Mutating a minibinder against an antibiotic biosynthesis monooxygenase

The target was an antibiotic biosynthesis monooxygenase from Gammaproteobacteria, or possibly one domain of it.

Target sequence: MFIVTVVFEIKPEKLQNFMTEMLLQADNSLLLEPDCHQFDVCQETDEPNRVFLYEVYSNEPAFQVHLASEHFATFSAHTHEWINEKTVNTWLRS

Starting binder: QSLKERIEQLQIEQAILNVPRKKLRAEFMALKRAKQAAKDSGDEEEYEKLKEKAAKVKAEYMEVMAKMREVAGELEEAQEQQ

Predicted structure:
Amino acid sequence: MFIVTVVFEIKPEKLQNFMTEMLLQADNSLLLEPDCHQFDVCQETDEPNRVFLYEVYSNEPAFQVHLASEHFATFSAHTHEWINEKTVNTWLRS
Amino acid sequence: QSLKERIEQLQIEQAILNVPRKKLRAEFMALKRAKQAAKDSGDEEEYEKLKEKAAKVKAEYMEVMAKMREVAGELEEAQEQQ
């Protein structure tokens, strides 16, 4: 399994809009991508503007399919100005 | 109705819609896993049964998502007017 973690720092005044778009994107990935197996959207307990994603794909090519998807492009277009910082890490699950 | 009240109503509607979204998402993911297990075991009858059930749950979930997107669009528009 190929693991992706993402941490966003979101503008406070855009947090509710971001969470709506993020949940729709997470659900689109699960529903439309056969090789997306898990997509969790989390907020830090004391810093709700800090949003954490935990994503599970069959392999790295499956993650590239996600990045190339129309629903990911739509999410990016709606949200890019709301994001102060984005950090992406990738992992192989043993 | 004021712009602030409109925004609050839309946020409440999102919270209400989020309940069936989570329930249907969980049902779909459980069926997706069960369908894979049936495929791996070669149980073709169970696989087809789960596939049909998953398709019905997906259709209901997509209806909720369509409403979520509509509310999100209205919320974004209202907030741009503040």

All structures and binding effects here, however plausible, were computed rather than measured.

1. M29→I with K32→I, both in the binder's first helix, tied with the starting design in predicted binding. M29 had rested against target L30, whereas I29 met target L31. K32 had hydrogen-bonded to the backbone of target L30 and C36, which isoleucine's hydrocarbon side chain cannot do, and I32 only grazed target L31. The binder shifted, and its Q14 switched hydrogen-bond partners from target T20 to Q16. Gains and losses may have balanced, and the starting sequence remained the working design.

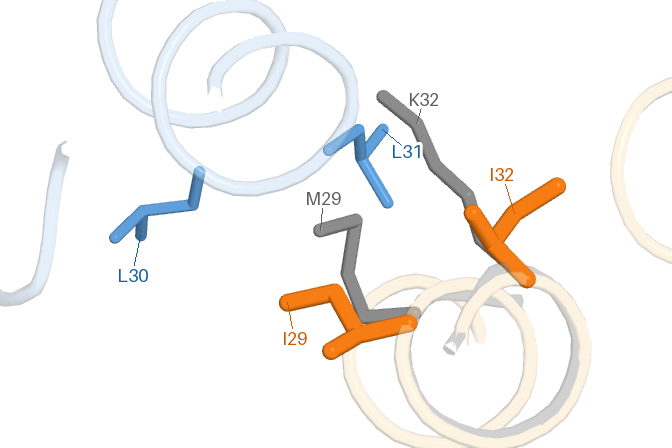
K32→I and M29→I near target L30 and L31, with the old binder laid onto the new pose; in the close-ups, old side chains are gray, new ones orange and target residues blue. Here and below, any dashes link polar atoms that lie close in one sampled model; the text follows the consensus of the predictions, so the two can differ.

2. The verdict on M29→V with G73→D was greatly improved predicted binding. V29 lay against target L30, as methionine had, while position 73, in the second helix, had no lasting target contact before or after. Binder R69 even lost its packing against target L24, and binder E76 against target W82, so the contacts did not explain the gain. A short, rigid valine may have fitted more neatly, but neither mutation was tested alone. Both entered the working design.

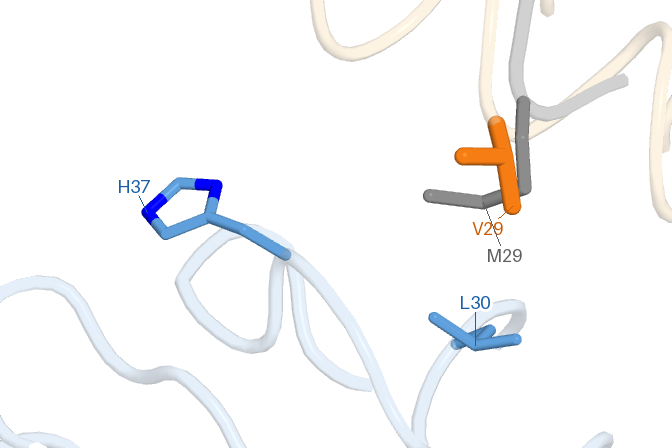
M29→V beside target L30 and H37.

3. The R33→K variant's predicted affinity sank far below that of the working design. R33, in the first helix, had only brushed target Q38, and lysine kept the positive charge but found no steady partner. Binder V29 lost its contact with target L30, while binder R69 regained target L24. These small changes hardly accounted for so large a drop, and R33 was kept.

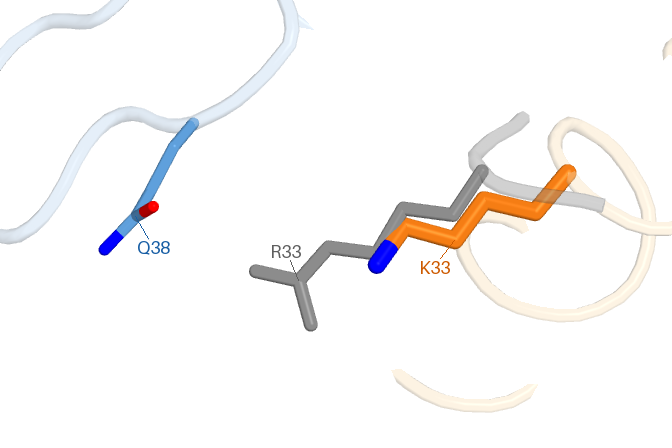
R33→K near target Q38.

4. R69→V against the working design, in predicted binding: the advantage went to the working design. R69, in the second helix, had formed a salt bridge with target E21. Valine gave up that charge pairing and leaned on target L24 instead. A small hydrophobic contact was apparently a poor exchange for a positive charge beside the glutamate, so R69 stayed.

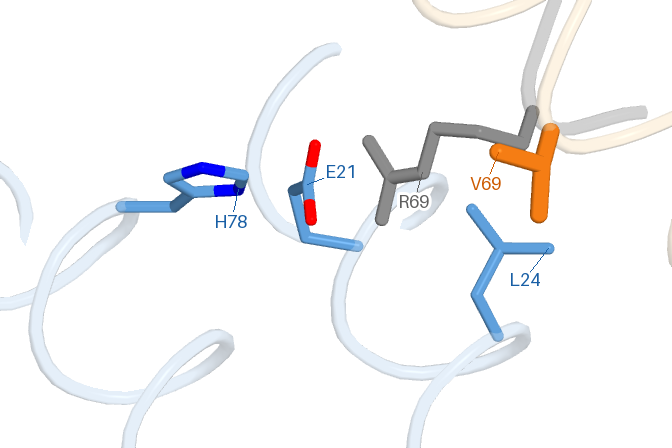
R69→V with target E21, L24 and H78.

5. For K32→N with Q79→D, the verdict was sharply reduced predicted binding. In the working design, K32 hydrogen-bonded to the backbone of target L30, E33 and C36 and lay against P34, where a target helix runs into a loop. The shorter asparagine merely skimmed target L31. Near the end of the binder's second helix, Q79 had hydrogen-bonded to target N17, but aspartate made no lasting contact. The binder also moved, and its R25 let go of the target F39 backbone. Both new side chains were probably too short for the old partners, though their shares of the loss could not be separated. Neither was kept.

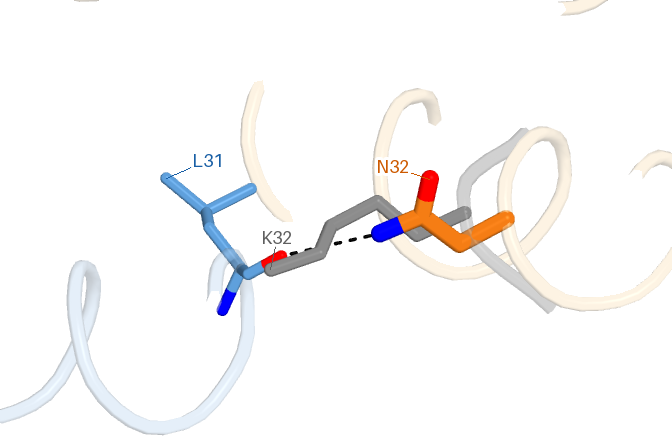
K32→N near target L31, with the old binder laid onto the new pose.

6. The R33→I variant's computed affinity fell well short of the working design's. Arginine's faint contact with target Q38 disappeared, and isoleucine made no steady replacement. Elsewhere, binder R25 lost its hydrogen bond to the target F39 backbone, V29 left target L30, and M65 left target D27. Since lysine had also fared badly, arginine may have supported the neighbouring contacts in a way that charge alone could not, although its own contact did not show how. R33 was retained.

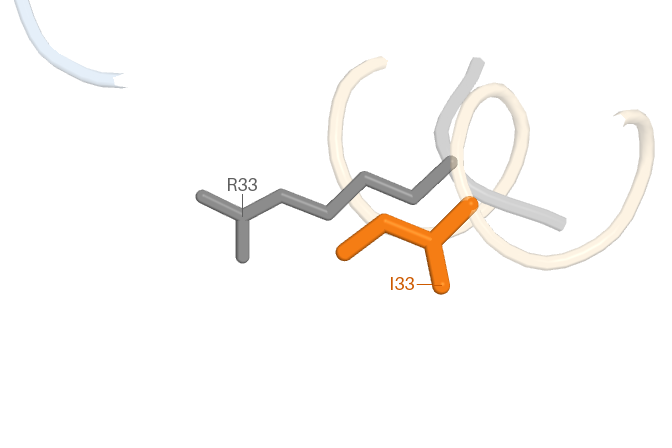
R33→I, with the old binder laid onto the new pose and no target residue close enough to draw.

7. R25→E with K58→D, set against the working design, left the working design far ahead in predicted binding. R25, in the first helix, had made salt bridges with target D27 and D40, packed against L30 and hydrogen-bonded to the F39 backbone. K58, in the second helix, had lain against target L31 and hydrogen-bonded to its backbone. The variant could not be placed reliably on the target, so its contacts were unknown. Acidic side chains would be expected to repel the target's aspartates and offer no hydrogen bonds to backbone carbonyls. Either reversal, or both, could have been responsible, and the pair was dropped.

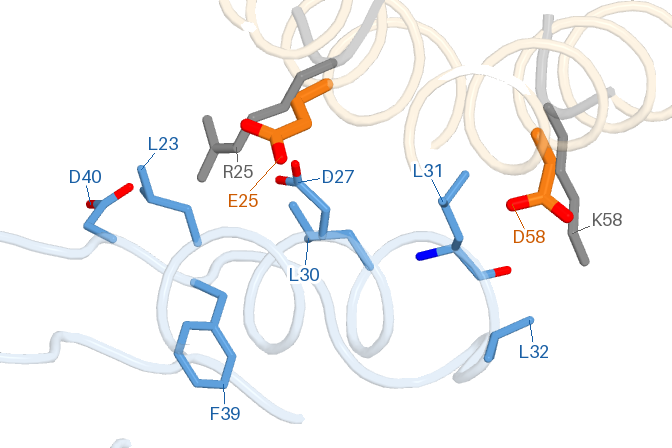
R25→E and K58→D with target L23, D27, L30, L31, L32, F39 and D40, the variant laid onto the earlier design's pose.

8. The verdict on R21→V with M65→E was essentially unchanged predicted binding. In the first helix, R21 had formed a salt bridge with target D27, which valine scarcely reached. In the second, E65 kept methionine's packing against target L24 and D27 and added L31, but brought a negative charge close to D27. Binder M68 gained contact with target L24, while binder R25 lost its bond to the target F39 backbone. Extra packing may have offset the poorer charge pairing. The working design stayed as it was.

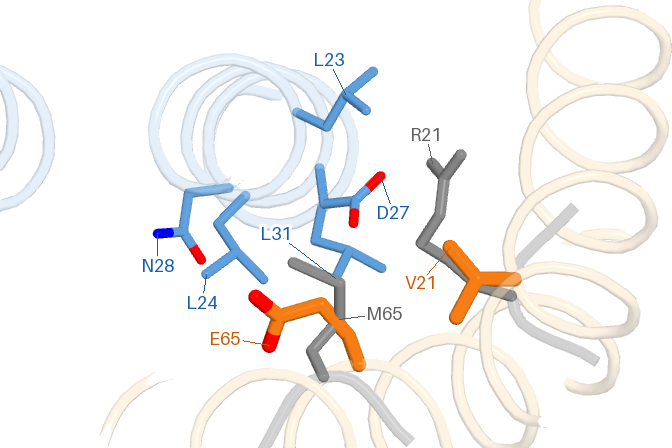
M65→E and R21→V with target L23, L24, D27, N28 and L31.

9. The K32→R variant's predicted affinity dropped below the working design's. Arginine hydrogen-bonded to the backbone of target L30 and L31, giving up lysine's contacts with target E33, P34 and C36. The binder shifted, losing the bond from its R25 to target F39 and the packing of its K58 against target L31. Lysine's compact charged tip probably suited this cluster of backbone carbonyls better than arginine's broad, flat one, although isoleucine had been tolerated alongside M29→I. K32 was kept.

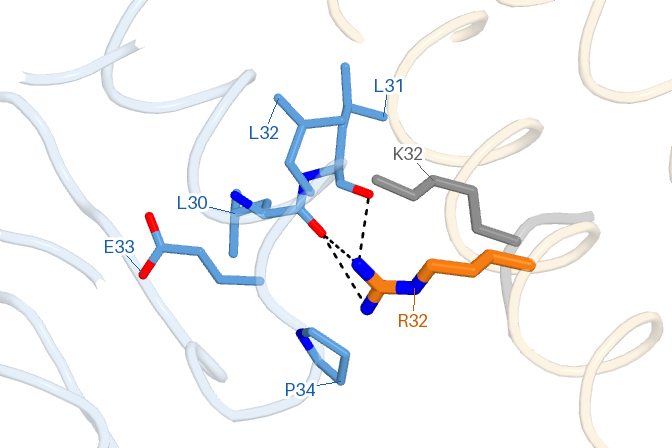
K32→R with target L30, L31, L32, E33 and P34, the old binder laid onto the new pose.

10. E63→G against the working design came out even in predicted binding. Neither residue at this second-helix position had a steady contact with the target, which probably explained the indifference. Glycine tends to destabilize helices, but no cost showed here. With nothing gained, E63 remained.

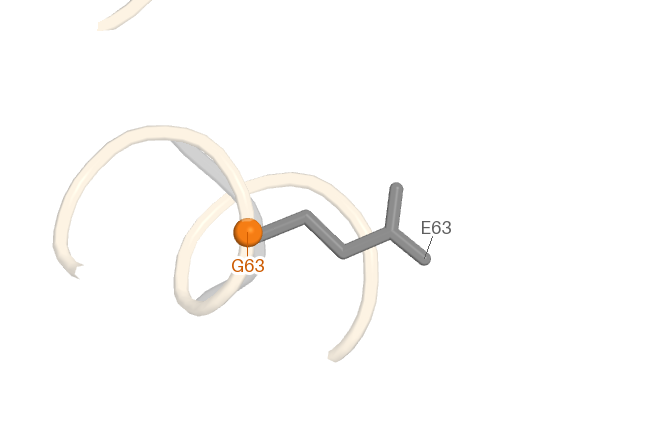
E63→G, with no target residue close enough to draw.

11. For R21→Y with F28→W, the verdict was reduced predicted binding. Y21 packed against target D27 and hydrogen-bonded to it, replacing arginine's salt bridge. F28, in the first helix, had rested on target L31; tryptophan kept that contact and added both packing and a backbone hydrogen bond with target L30. Binder R25, however, lost its bond to the target F39 backbone. The larger rings may have crowded R25, but that bond had also been lost in variant 8, which tied, so the contacts did not settle the cause. Neither mutation was carried forward.

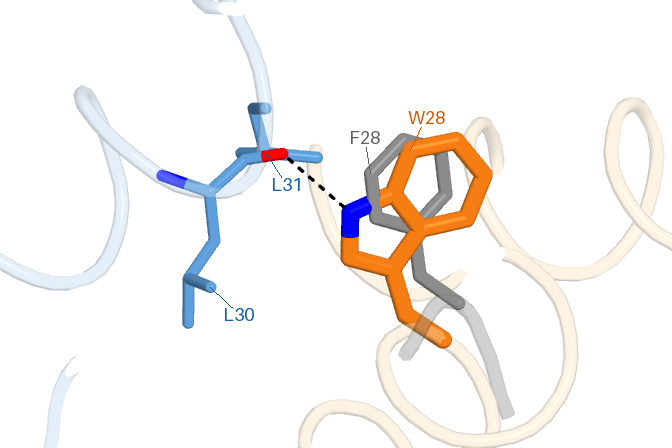
F28→W beside target L30 and L31.

12. The V29→F variant's modelled affinity fell below that of the working design. Phenylalanine lay against target L30, as valine had, but binder R25 no longer did. The ring may have displaced the arginine from a surface the two positions shared, so V29 stayed.

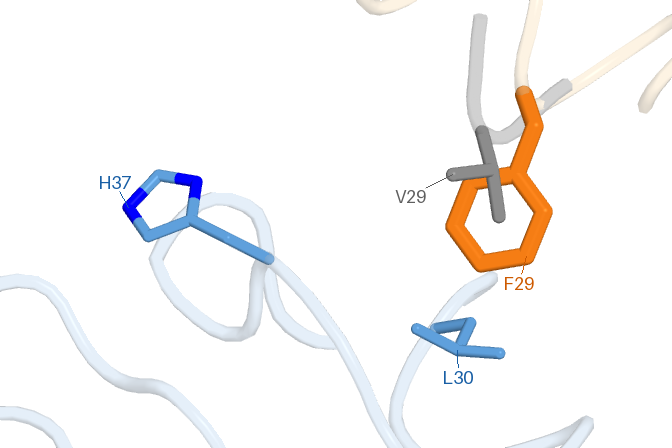
V29→F beside target L30 and H37.

13. V29→Y versus the working design gave the working design a large advantage in predicted binding. Tyrosine reached further than valine, packing against target L30 and Q38 and hydrogen-bonding to the backbone of target H37 and F39. Yet binder R25 again lost its packing against target L30. Both aromatic variants suggested that bulk at position 29 interfered with this neighbour, and additional contacts did not compensate. Valine was retained.

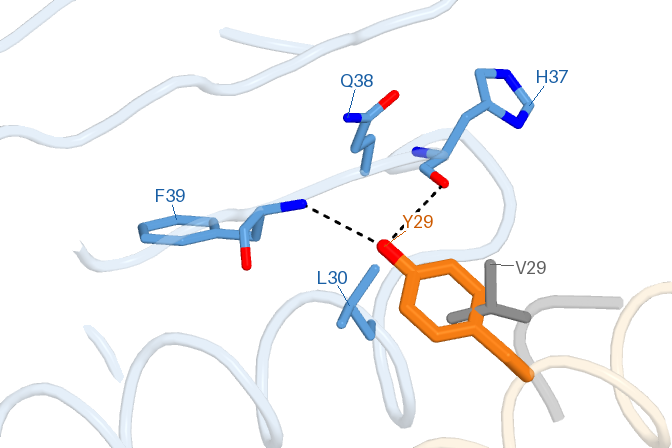
V29→Y with target L30, H37, Q38 and F39.

14. The verdict on Q14→L was improved predicted binding. Q14, in the first helix, had hydrogen-bonded to target T20, and leucine packed against it instead. Threonine carries a methyl group as well as a hydroxyl, and covering it may have been worth more than an exposed hydrogen bond competing with water. Binder M65 also gained target N28, and binder E76 gained packing and a hydrogen bond with target H78, although binder R25 lost its salt bridge to target D27. L14 joined the working design.

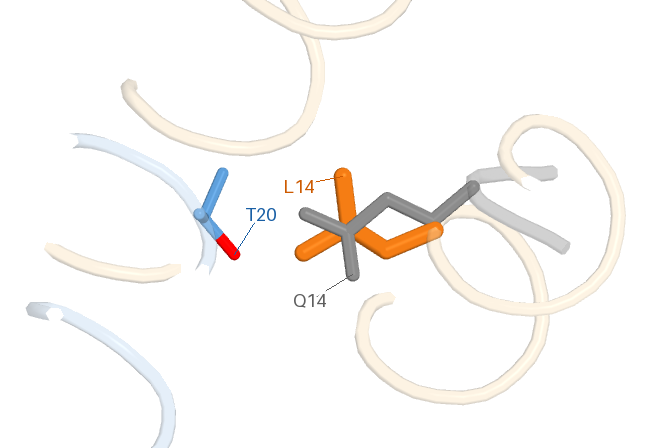
Q14→L beside target T20.

15. The Y61→L variant's predicted affinity rose above the working design's. Y61, in the second helix, had hydrogen-bonded to target D27 and packed against D27 and L31. Leucine kept only the contact with target L31. The lost contacts did not explain a gain, but a smaller hydrophobic side chain may have fitted that leucine better and left target D27 more accessible to the binder's arginines. L61 was carried forward.

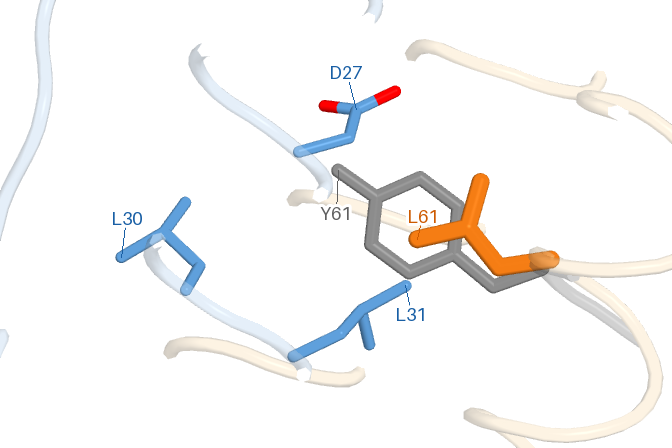
Y61→L with target D27, L30 and L31.

16. Q11→M with R69→K, compared with the working design, ended in a tie for predicted binding. In the first helix, M11 kept glutamine's packing against target Q16 but lost the hydrogen bond. K69 preserved the salt bridge with target E21, packed against E21 and L24, and hydrogen-bonded to target H78. This was consistent with a preference for positive charge at position 69, though the two mutations could have offset each other. Neither was adopted.

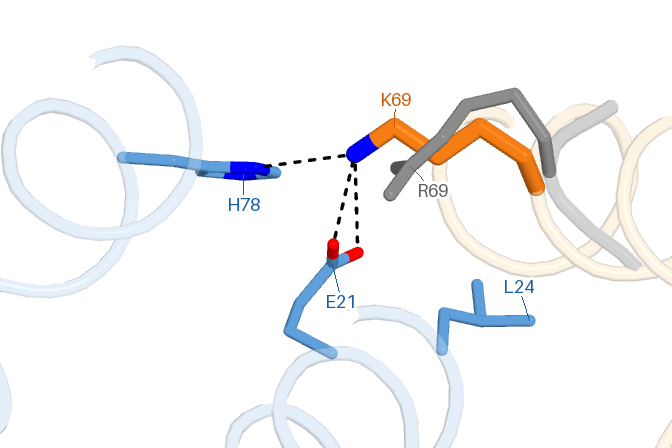
R69→K with target E21, L24 and H78.

The best design overall was variant 15, which carried Q14→L, M29→V, Y61→L and G73→D. It had a well-defined modelled interface and was predicted to bind far better than the starting design.

Final binder: QSLKERIEQLQIELAILNVPRKKLRAEFVALKRAKQAAKDSGDEEEYEKLKEKAAKVKAELMEVMAKMREVADELEEAQEQQ

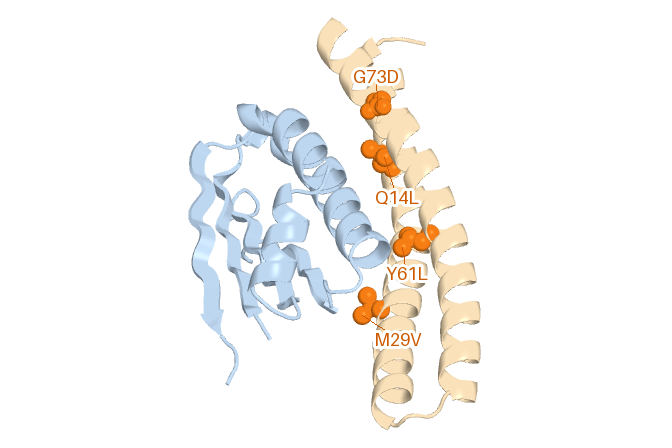
The whole final complex, with the target pale blue, the binder pale orange and the side chains that differ from the start as orange spheres.

The predictions favored a binder that covered the target's exposed helical leucines with well-fitting hydrophobic side chains. In the final design, binder V29 met target L30, binder F28 and L61 met L31, and binder M65 and M68 met L24. Leucine was preferred to glutamine at binder position 14, opposite target T20, and to tyrosine at position 61.

Around that patch, the predictions favored long, positively charged side chains. Binder R25 paired with target D27 and D40, K32 and K58 bonded to the target backbone around L30 and L31, and R69 paired with target E21. Binder R21 also paired with target D27, though it proved replaceable in one double mutant. R33 was preferred for reasons its contacts left unclear. At the edge, binder Q11, E76 and Q79 made polar contacts with target Q16, H78 and N17, respectively.

The changes to avoid, by these predictions, were aromatic rings at binder position 29, lysine or isoleucine at 33, arginine at 32 and valine at 69, along with the paired changes to acids at 25 and 58, to shorter residues at 32 and 79, and to larger rings at 21 and 28. Additional contacts were no guarantee of better predicted binding; side chains that fitted while leaving their neighbours room appeared to serve this target best.